Side-chain replacements in a nanobody directed at an archaeal metal-binding protein

The site on this archaeal metal-binding protein posed a problem of mixed chemistry. A helix and a neighboring loop presented nonpolar side chains among glutamates, histidines and lysines, so a binder had to cover greasy surface while leaving polar groups with either water or a partner. Variants of a nanobody were compared at this site. Every structure and every effect on binding came from computation rather than measurement.

Target sequence: MHKEELIHLHTLMVQLKKYFEEERNGRFSKYDSLQISPVHIHRSKAEHKHAIFVLGTELAKTIARDDSPGIGRTSTRMEELADQNMPSSPSPKLEA

Starting nanobody sequence: EVQLLESGGGEVQPGGSLRLSCAASGFTADLTFLSWYRQAPGKQREWVSGILEGIGTAYAESVKGRFTISRDNAKNTLYLQMSSLRAEDTAVYYCARYDVYLDSGGRVRILDVWGQGTLVTVKP

The predicted pose of the binder on its target:
């Protein structure tokens, strides 16, 4: 993969990161600790590639937690707690 | 045609301030990375700062807290505000544009454009 392709991918992934931070309460502490972004175009292909894998891992973890579409995150959590207290219908637990 | 034109260089005393400008015009790419580089006499060119709209800014450690990059989209102008200048900041400063776009065949392409440079001299 050419460096410009990695920088383009890195940029897309940071846009996704910003979406999950703003809309889904996502946290990306490992990526943030690398102190690298797509703006560092002078940094090596290997540095951008490593950052992409670290960010991809944290994005995947965030997506797995946010697996309840249609109802807002807070509403979905409240429904899960309500269902858990019903004696005849155990709800599937989402990852917490 | 994409062209970059720097201005605002000059002589300044230690601790002084300068504002560099870079007029940028031309093609709008999918991603336009704008950067400042500098080259001191006898040294290799080094990256100073960069900006990408919607992503943010970044700085070399040697200038962090003293230099501020910004962009005025209405004027298509990149700025570098330099404060607390030191003798080691003496260099020719270049603005650079690194455009990343998809061509009609879906291939990632780049356009890499450099200005002529503007001299900043920090006198003792």
């Amino acid at each position: 993969m050419h460096k410009e392709e990695l920088i383009h991918l890195h940029t897309l992934m940071v846009q996704l990161k910003k979406y999950f931070e703003e809309e889904r309460n996502g946290r990306f502490s490992k990526y943030d600790s690398l102190q690298i972004s797509p703006v560092h175009i002078h940094r090596s292909k290997a540095e951008h590639k490593h950052a992409i894998f670290v960010l991809g891992t944290e994005l995947a973890k965030t997506i797995a937690r946010d697996d309840s579409p249609g109802i807002g995150r807070t509403s979905t959590r409240m429904e899960e707690l309500a269902d858990q207290n019903m004696p005849s219908s155990p709800s599937p637990k989402l990852e917490a | 045609e994409v062209q970059l034109l720097e201005s605002g260089g000059g002589e300044v005393q230690p601790g002084g301030s300068l504002r560099l400008s870079c007029a940028a015009s031309g093609f709008t790419a999918d991603l336009t990375f704008l950067s400042w580089y500098r080259q001191a006499p006898g040294k290799q060119r080094e990256w100073v700062s960069g900006i990408l709209e919607g992503i943010g800014t970044a700085y070399a450690e040697s200038v962090k807290g003293r230099f501020t990059i910004s962009r005025d989209n209405a004027k298509n102008t990149l700025y570098l505000q330099m404060s607390s200048l030191r003798a080691e900041d003496t260099a020719v400063y270049y603005c650079a544009r690194y455009d990343v776009y998809l061509d009609s065949g879906g291939r990632v392409r780049i356009l890499d454009v450099w200005g002529q440079g503007t001299l900043v001299t920090v006198k003792p």

Residues were numbered sequentially along each chain, not by an antibody scheme. In the starting model, the nanobody met the target helix through L31, I55, V100, V108 and I110, spread over its three binding loops, CDR1 to CDR3. Its A58, Y98 and framework W47 met the target loop, and its F33 bridged both regions. Each design was made from, and compared with, the best one so far, called the parent.

The first design was L52I+Y98F+I110L. In the parent, CDR2 residue L52 grazed target T11 and V39, while in CDR3, Y98 lay against target I41 and I110 against target E4. The replacements were predicted to diminish binding greatly. No reliable complex emerged, so contacts could not explain why such conservative changes cost so much.

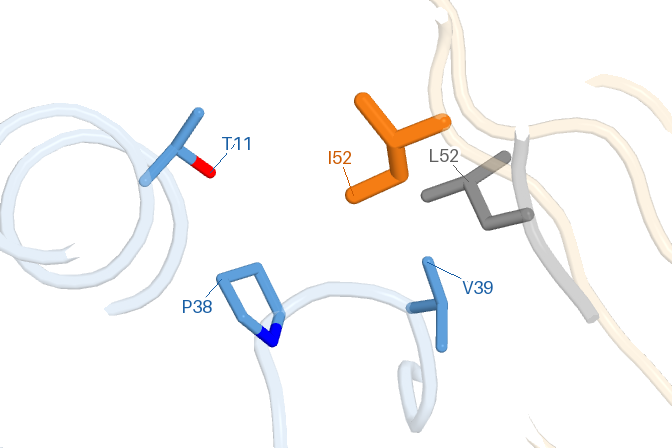
L52I near target T11, P38 and V39, with the old side chain gray, the new one orange and target residues blue. These views use one predicted model apiece and draw its polar contacts as dashes; the discussion ignores those that don't recur across predictions.

L31I+Y98L+V108L altered the CDR1 leucine resting on target H8 and T11, the tyrosine on target I41, and the CDR3 valine on target E4 and E5. This design underperformed the parent in silico, and its placement was uncertain. Altered branching or the missing aromatic ring may have spoiled the fit.

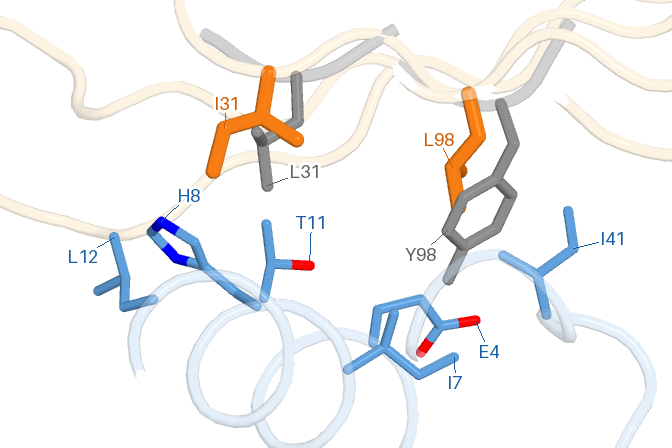
L31I and Y98L beside target I7, H8, T11 and I41.

In G50T+Y98L, a CDR2 glycine at the edge of target V39 changed along with the tyrosine that met target I41. The pair was predicted to diminish binding. Threonine adds bulk where glycine has no side chain, but without a dependable structure, crowding remained only a possibility.

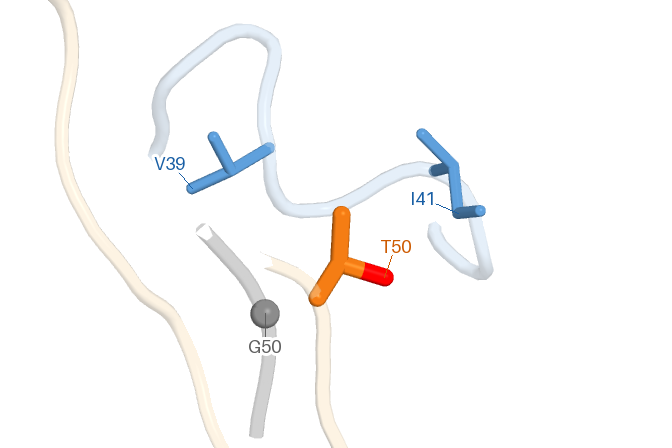
G50T beside target V39 and I41.

A58G+Y98L coupled the same replacement next to target I41 with removal of a CDR2 methyl group that contacted target V39 and H40. In silico, it underperformed by a wide margin, and the starting nanobody remained the parent. The binding geometry was unresolved, though both changes plausibly withdrew support from the target loop.

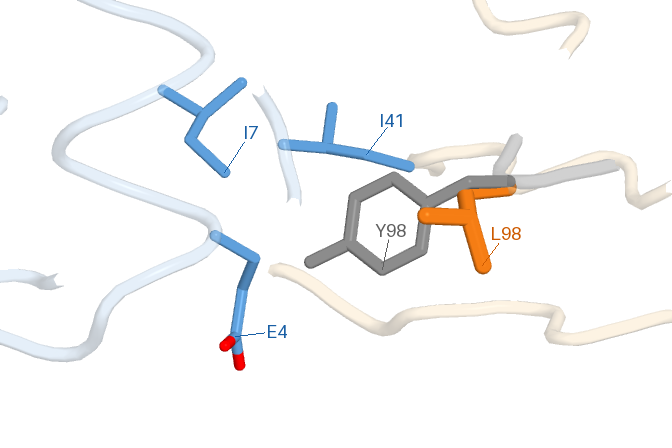
Y98L overlaid on the parent's pose, near target E4, I7 and I41.

S35E+A58T+V100I involved all three CDRs. S35 of CDR1 had only brushed target I41, A58 had touched target V39 and H40, and V100 of CDR3 had touched target H8. The combination was predicted to boost binding and became the parent. E35 rested against target I41, T58 kept only target H40, and I100 reached target I7 as well as H8. Nanobody L52 settled onto target V39, while I55 lost a backbone hydrogen bond to target K18. The extra carbon of isoleucine may have improved coverage of the helix, although this design could not apportion credit.

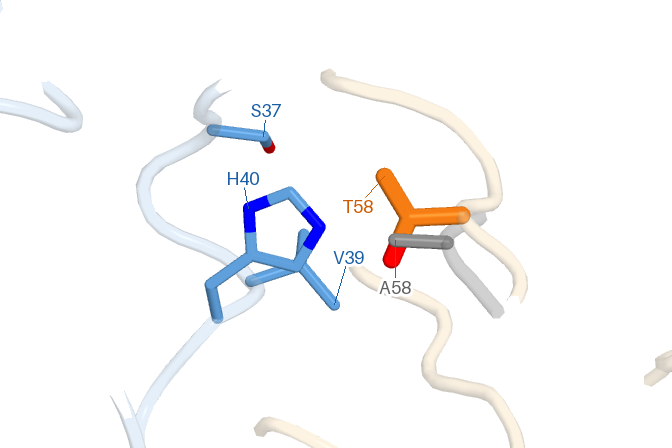
A58T beside target S37, V39 and H40.

G54S+Y98I+I100L changed a CDR2 glycine that skimmed target K18, the tyrosine on target I41, and the isoleucine on target I7 and H8. It underperformed the new parent severely in silico. No trustworthy arrangement was obtained, leaving reduced backbone freedom in CDR2 and a reshaped CDR3 as untested explanations.

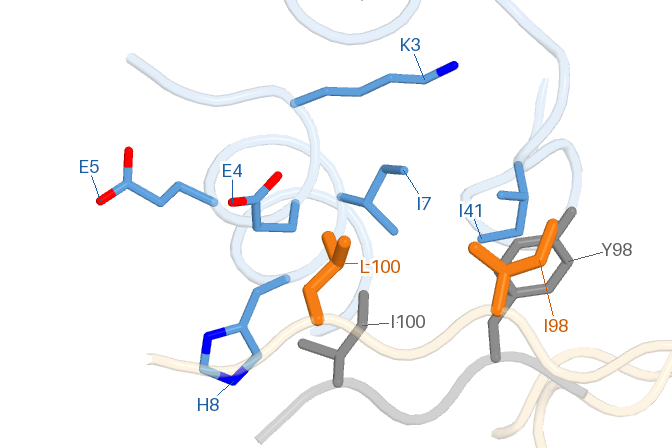
I100L and Y98I overlaid on the parent's pose, near target E4, I7, H8 and I41.

With L31Y+G50M, larger side chains replaced the leucine facing target H8 and T11 and the glycine near target V39. This was predicted to diminish binding sharply. The nanobody could not be positioned with confidence, and either side chain might have exceeded the available room.

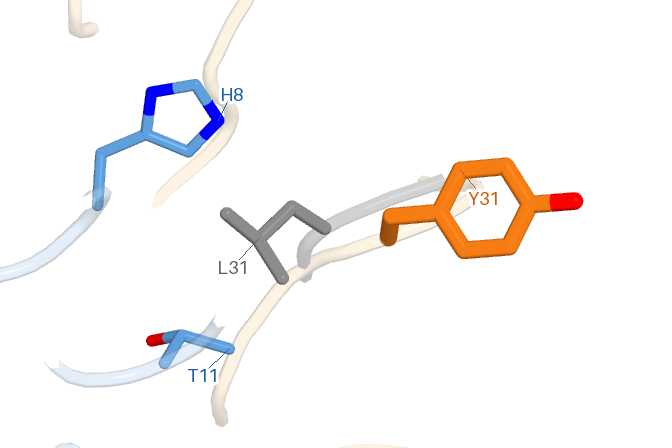
L31Y overlaid on the parent's pose, near target H8 and T11.

The single replacement I110H exchanged a CDR3 isoleucine that lay against target E4. It outperformed the parent in silico and was carried forward. H110 stayed against that glutamate, Y98 gained target I7, and I100 gained target E4, while L52 eased away from target V39. Histidine can donate a hydrogen bond to a carboxylate, so it probably suited this acidic spot better than a hydrocarbon did.

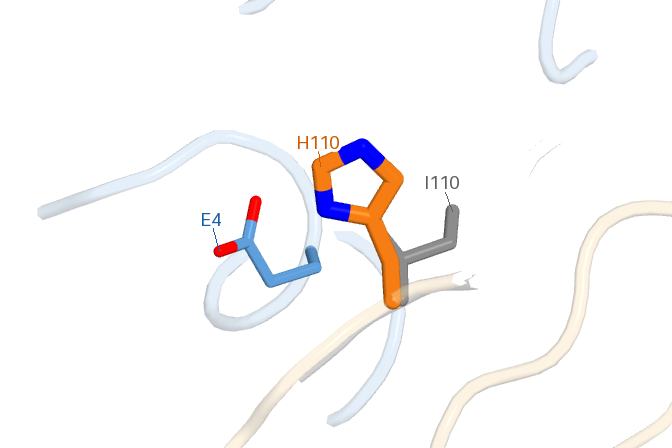
I110H beside target E4.

I100V+H110L shortened the isoleucine spanning target E4, I7 and H8 and replaced the histidine next to target E4. Together they were predicted to diminish binding. V100 retained only target H8, L110 still met target E4, and Y98 lost target I7. Thinner coverage of the helix and the loss of a polar partner for the glutamate were both plausible causes.

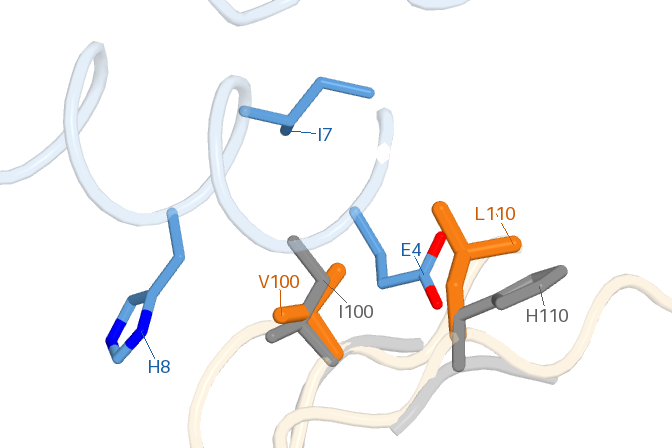
I100V and H110L near target E4, I7 and H8, with the parent overlaid on the new pose.

E35D+G50T+Y98F shortened the glutamate on target I41, enlarged the glycine by target V39, and took the hydroxyl from the tyrosine on target I7 and I41. The design underperformed heavily in silico. Its modelled complex was too uncertain to show which change mattered.

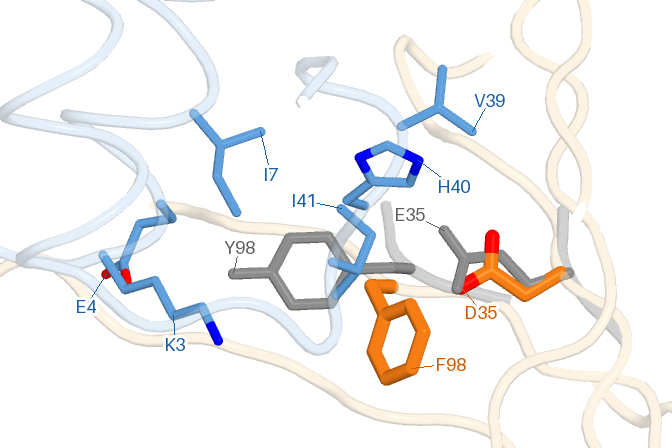
Y98F and E35D overlaid on the parent's pose, near target E4, I7, H40 and I41.

E35Y put an aromatic ring in place of the glutamate contacting target I41. It was predicted to diminish binding. Y35 met the same target residue and no other contact changed, so the contacts did not explain the result. The rigid ring may have been harder to accommodate.

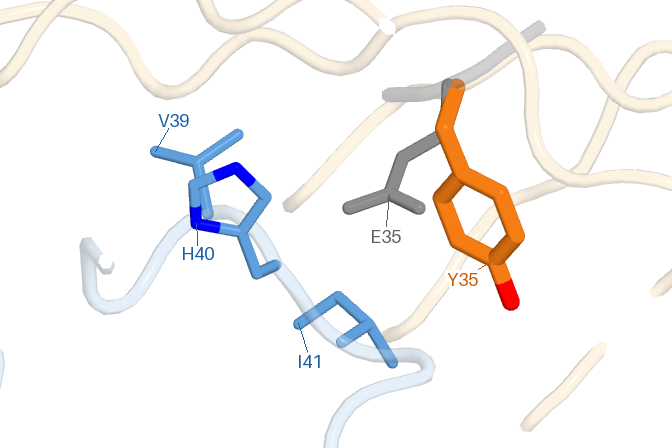
E35Y beside target V39, H40 and I41.

L52N substituted an amide for the CDR2 leucine that only lightly touched target T11 and V39. In silico, the design greatly underperformed the parent, and it yielded no credible complex. Because the replacement stood alone, the leucine evidently mattered more than its sparse contacts suggested, perhaps by supporting the shape of CDR2.

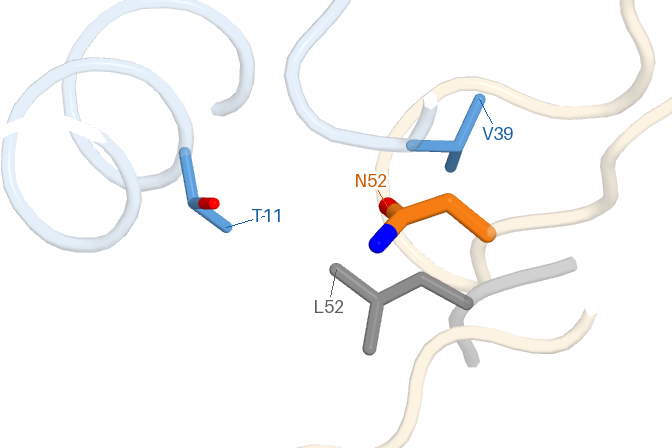
L52N beside target T11 and V39.

E35S+T58A restored the starting residues at two positions, where glutamate had met target I41 and threonine had met target H40. The pair was predicted to boost binding, and this design became the parent. S35 again only brushed target I41, while A58 regained target V39 alongside H40. Small side chains may have let the target loop sit more comfortably. The result also suggested, without isolating it, that V100I had supplied the benefit of the earlier triple replacement.

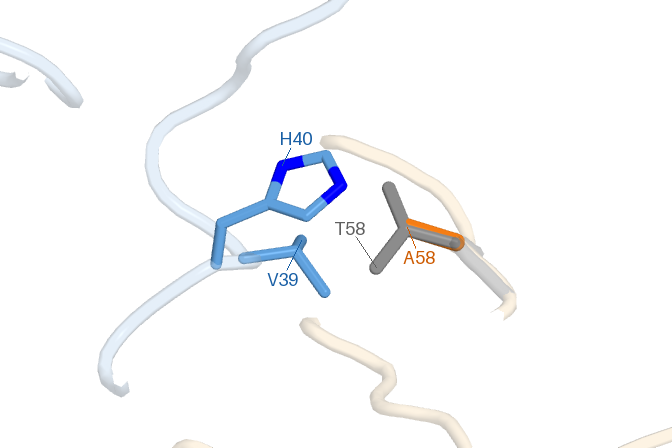
T58A near target V39 and H40, with the previous parent overlaid on the new pose.

G56M+Y98L replaced a CDR2 glycine bordering target V39 and the tyrosine spanning target I7 and I41. It underperformed by a large margin in silico. M56 reached target V14, P38 and V39, but I55 traded target T11 and V14 for Q15, A58 lost target V39, and L98 kept only target I41. Methionine seemed to gain its contacts by displacing neighbors, while leucine no longer linked helix and loop.

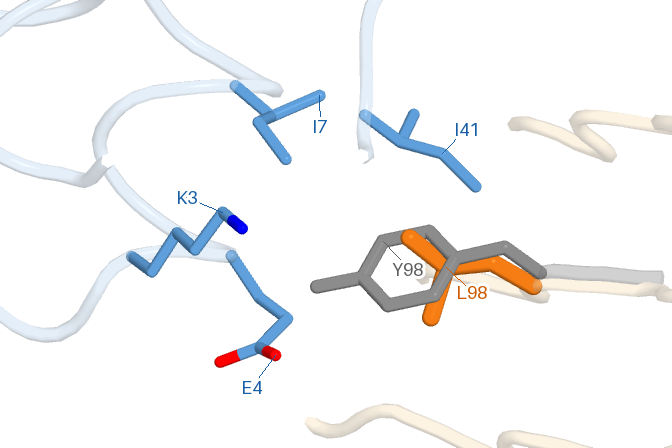
Y98L beside target K3, E4, I7 and I41.

L52I, now made alone, moved the branch point of the side chain lying loosely by target T11 and V39. The change was predicted to diminish binding greatly. I52 pressed against target P38 and V39, and I55 gained target Q15, but V108 lost its contact with target H8. Branching nearer the backbone may have tilted the interface. With asparagine also disfavored, this position appeared to need the shape of leucine, since nonpolar character alone was not enough.

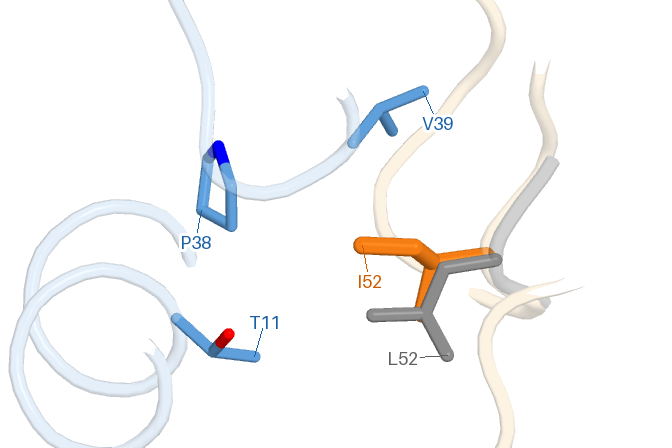
L52I beside target T11, P38 and V39.

In I55D+V108Y+R109N, the replaced residues were a CDR2 isoleucine on target T11 and V14, the valine on target E4, E5 and H8, and a CDR3 arginine that scarcely reached target E4. The design underperformed severely in silico. D55 formed a salt bridge with target K18 in place of the former contacts, Y108 kept target E5 and H8 but not E4, and N109 remained peripheral. Y98 also lost target I7, and I100 lost target H8. The new charge pair apparently could not repay the lost packing along the helix.

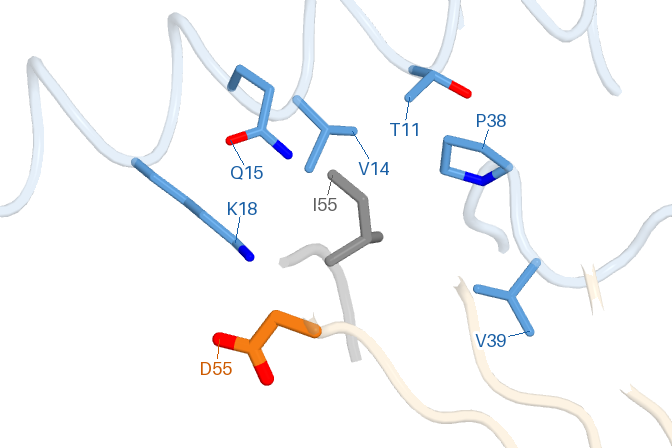
I55D beside target T11, V14, Q15 and K18.

A58G+Y98L+R107G trimmed the alanine on target V39 and H40, the tyrosine on target I7 and I41, and a CDR3 arginine with no consistent target contact. These replacements were predicted to diminish binding sharply. The nanobody shifted, leaving G58 only grazing target V39 and L98 without a stable partner. F33 slid from target P38 and V39 toward E4 and H8, L31 lost target T11, and L52 gained target P38. A looser hold on the target loop probably allowed the movement.

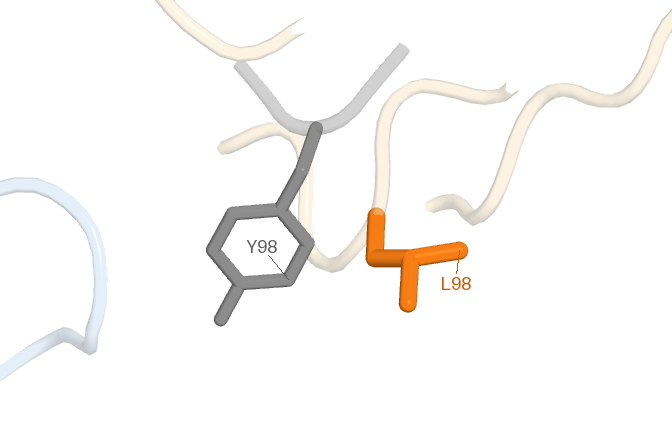
Y98L with the parent overlaid on the new pose and no target residue close enough to be drawn.

V108G removed the CDR3 side chain that covered target E4, E5 and H8. On its own, it greatly underperformed the parent in silico. G108 made no lasting contact, H110 lost the hydrogen bond it had made to target E4 in the parent, and L31 lost target T11, although I55 gained target P38. Valine likely both covered the helix and steadied CDR3, which a flexible glycine would do poorly.

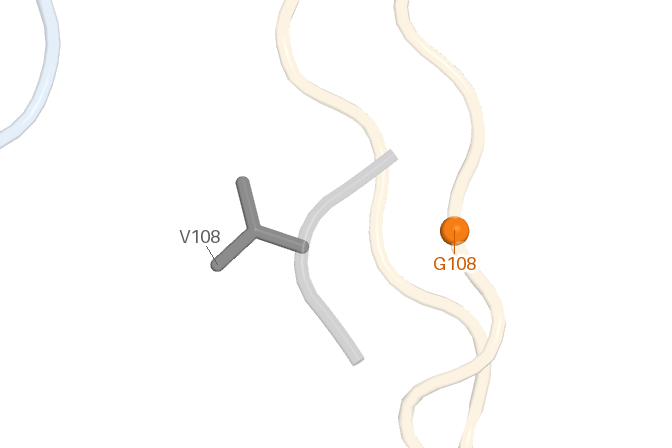
V108G with the parent overlaid on the new pose and no target residue near enough to appear.

S35R+I51W enlarged two residues with only marginal contacts, S35 near target I41 and the CDR2 residue I51 near target V39. The pair was predicted to diminish binding greatly. R35 lay against target I41, W51 remained marginal, and Y98 lost target I7. Arginine may have crowded the tyrosine, or tryptophan may have strained CDR2, but the two effects were not separated.

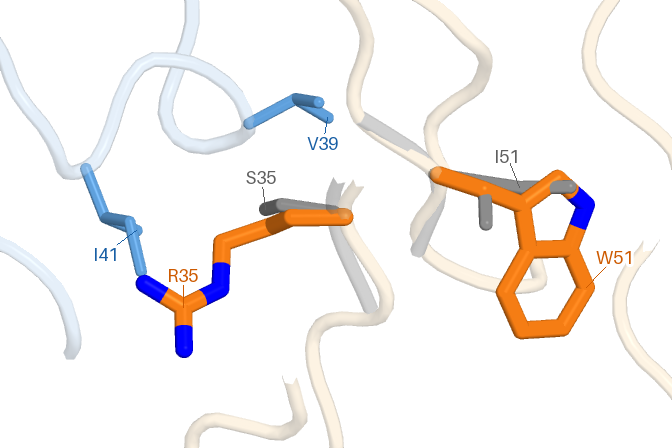
S35R and I51W beside target V39 and I41.

The best design overall was the parent produced by E35S+T58A. It differed from the starting nanobody only by V100I+I110H and far outperformed it in silico. Its interface was modelled with confidence and included the hydrogen bond from H110 to target E4.

Final nanobody sequence: EVQLLESGGGEVQPGGSLRLSCAASGFTADLTFLSWYRQAPGKQREWVSGILEGIGTAYAESVKGRFTISRDNAKNTLYLQMSSLRAEDTAVYYCARYDIYLDSGGRVRHLDVWGQGTLVTVKP

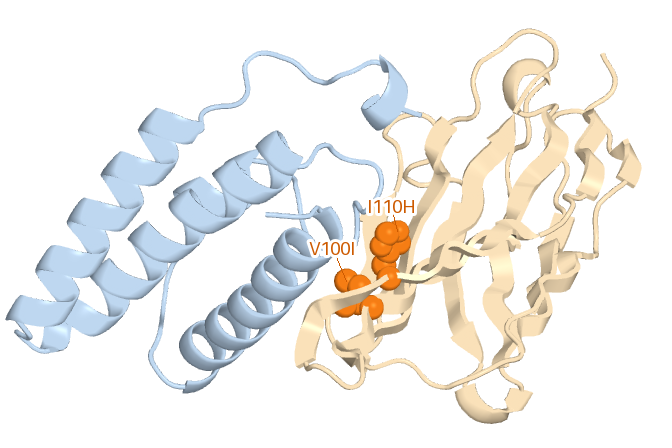
The whole final complex, with the target pale blue, the nanobody pale orange and the side chains that differ from the start as orange spheres.

Along the target helix, the predictions favored medium-sized nonpolar side chains with one well-placed polar partner. Nanobody I100 covered target E4, I7 and H8, V108 covered target E4, E5 and H8, and H110 offered a hydrogen bond to target E4. Farther along, L31 met target T11, and I55 met target T11 and V14. Aromatic residues carried much of the remaining interface: F33 and Y98 both linked target I7 to I41, F33 also covered target P38 and V39, and framework Y37 and W47 met target H42, with W47 reaching target H40 as well. Every design that replaced Y98 underperformed in silico, although none replaced it alone, and the other three aromatics were never varied.

Near the target loop, the predictions favored leucine at nanobody position 52 and the small pair S35 and A58. They argued against isoleucine or asparagine at 52, tyrosine at 35 and, on the helix side, glycine at 108. On the weaker evidence of combined replacements, they also argued against enlarging nanobody G50, G54 or G56, removing the methyl group of A58, or trading the nonpolar contacts of I55 for a salt bridge. Overall, they favored a binder that stayed seated on helix and loop together over one that gained a local contact at the expense of that fit.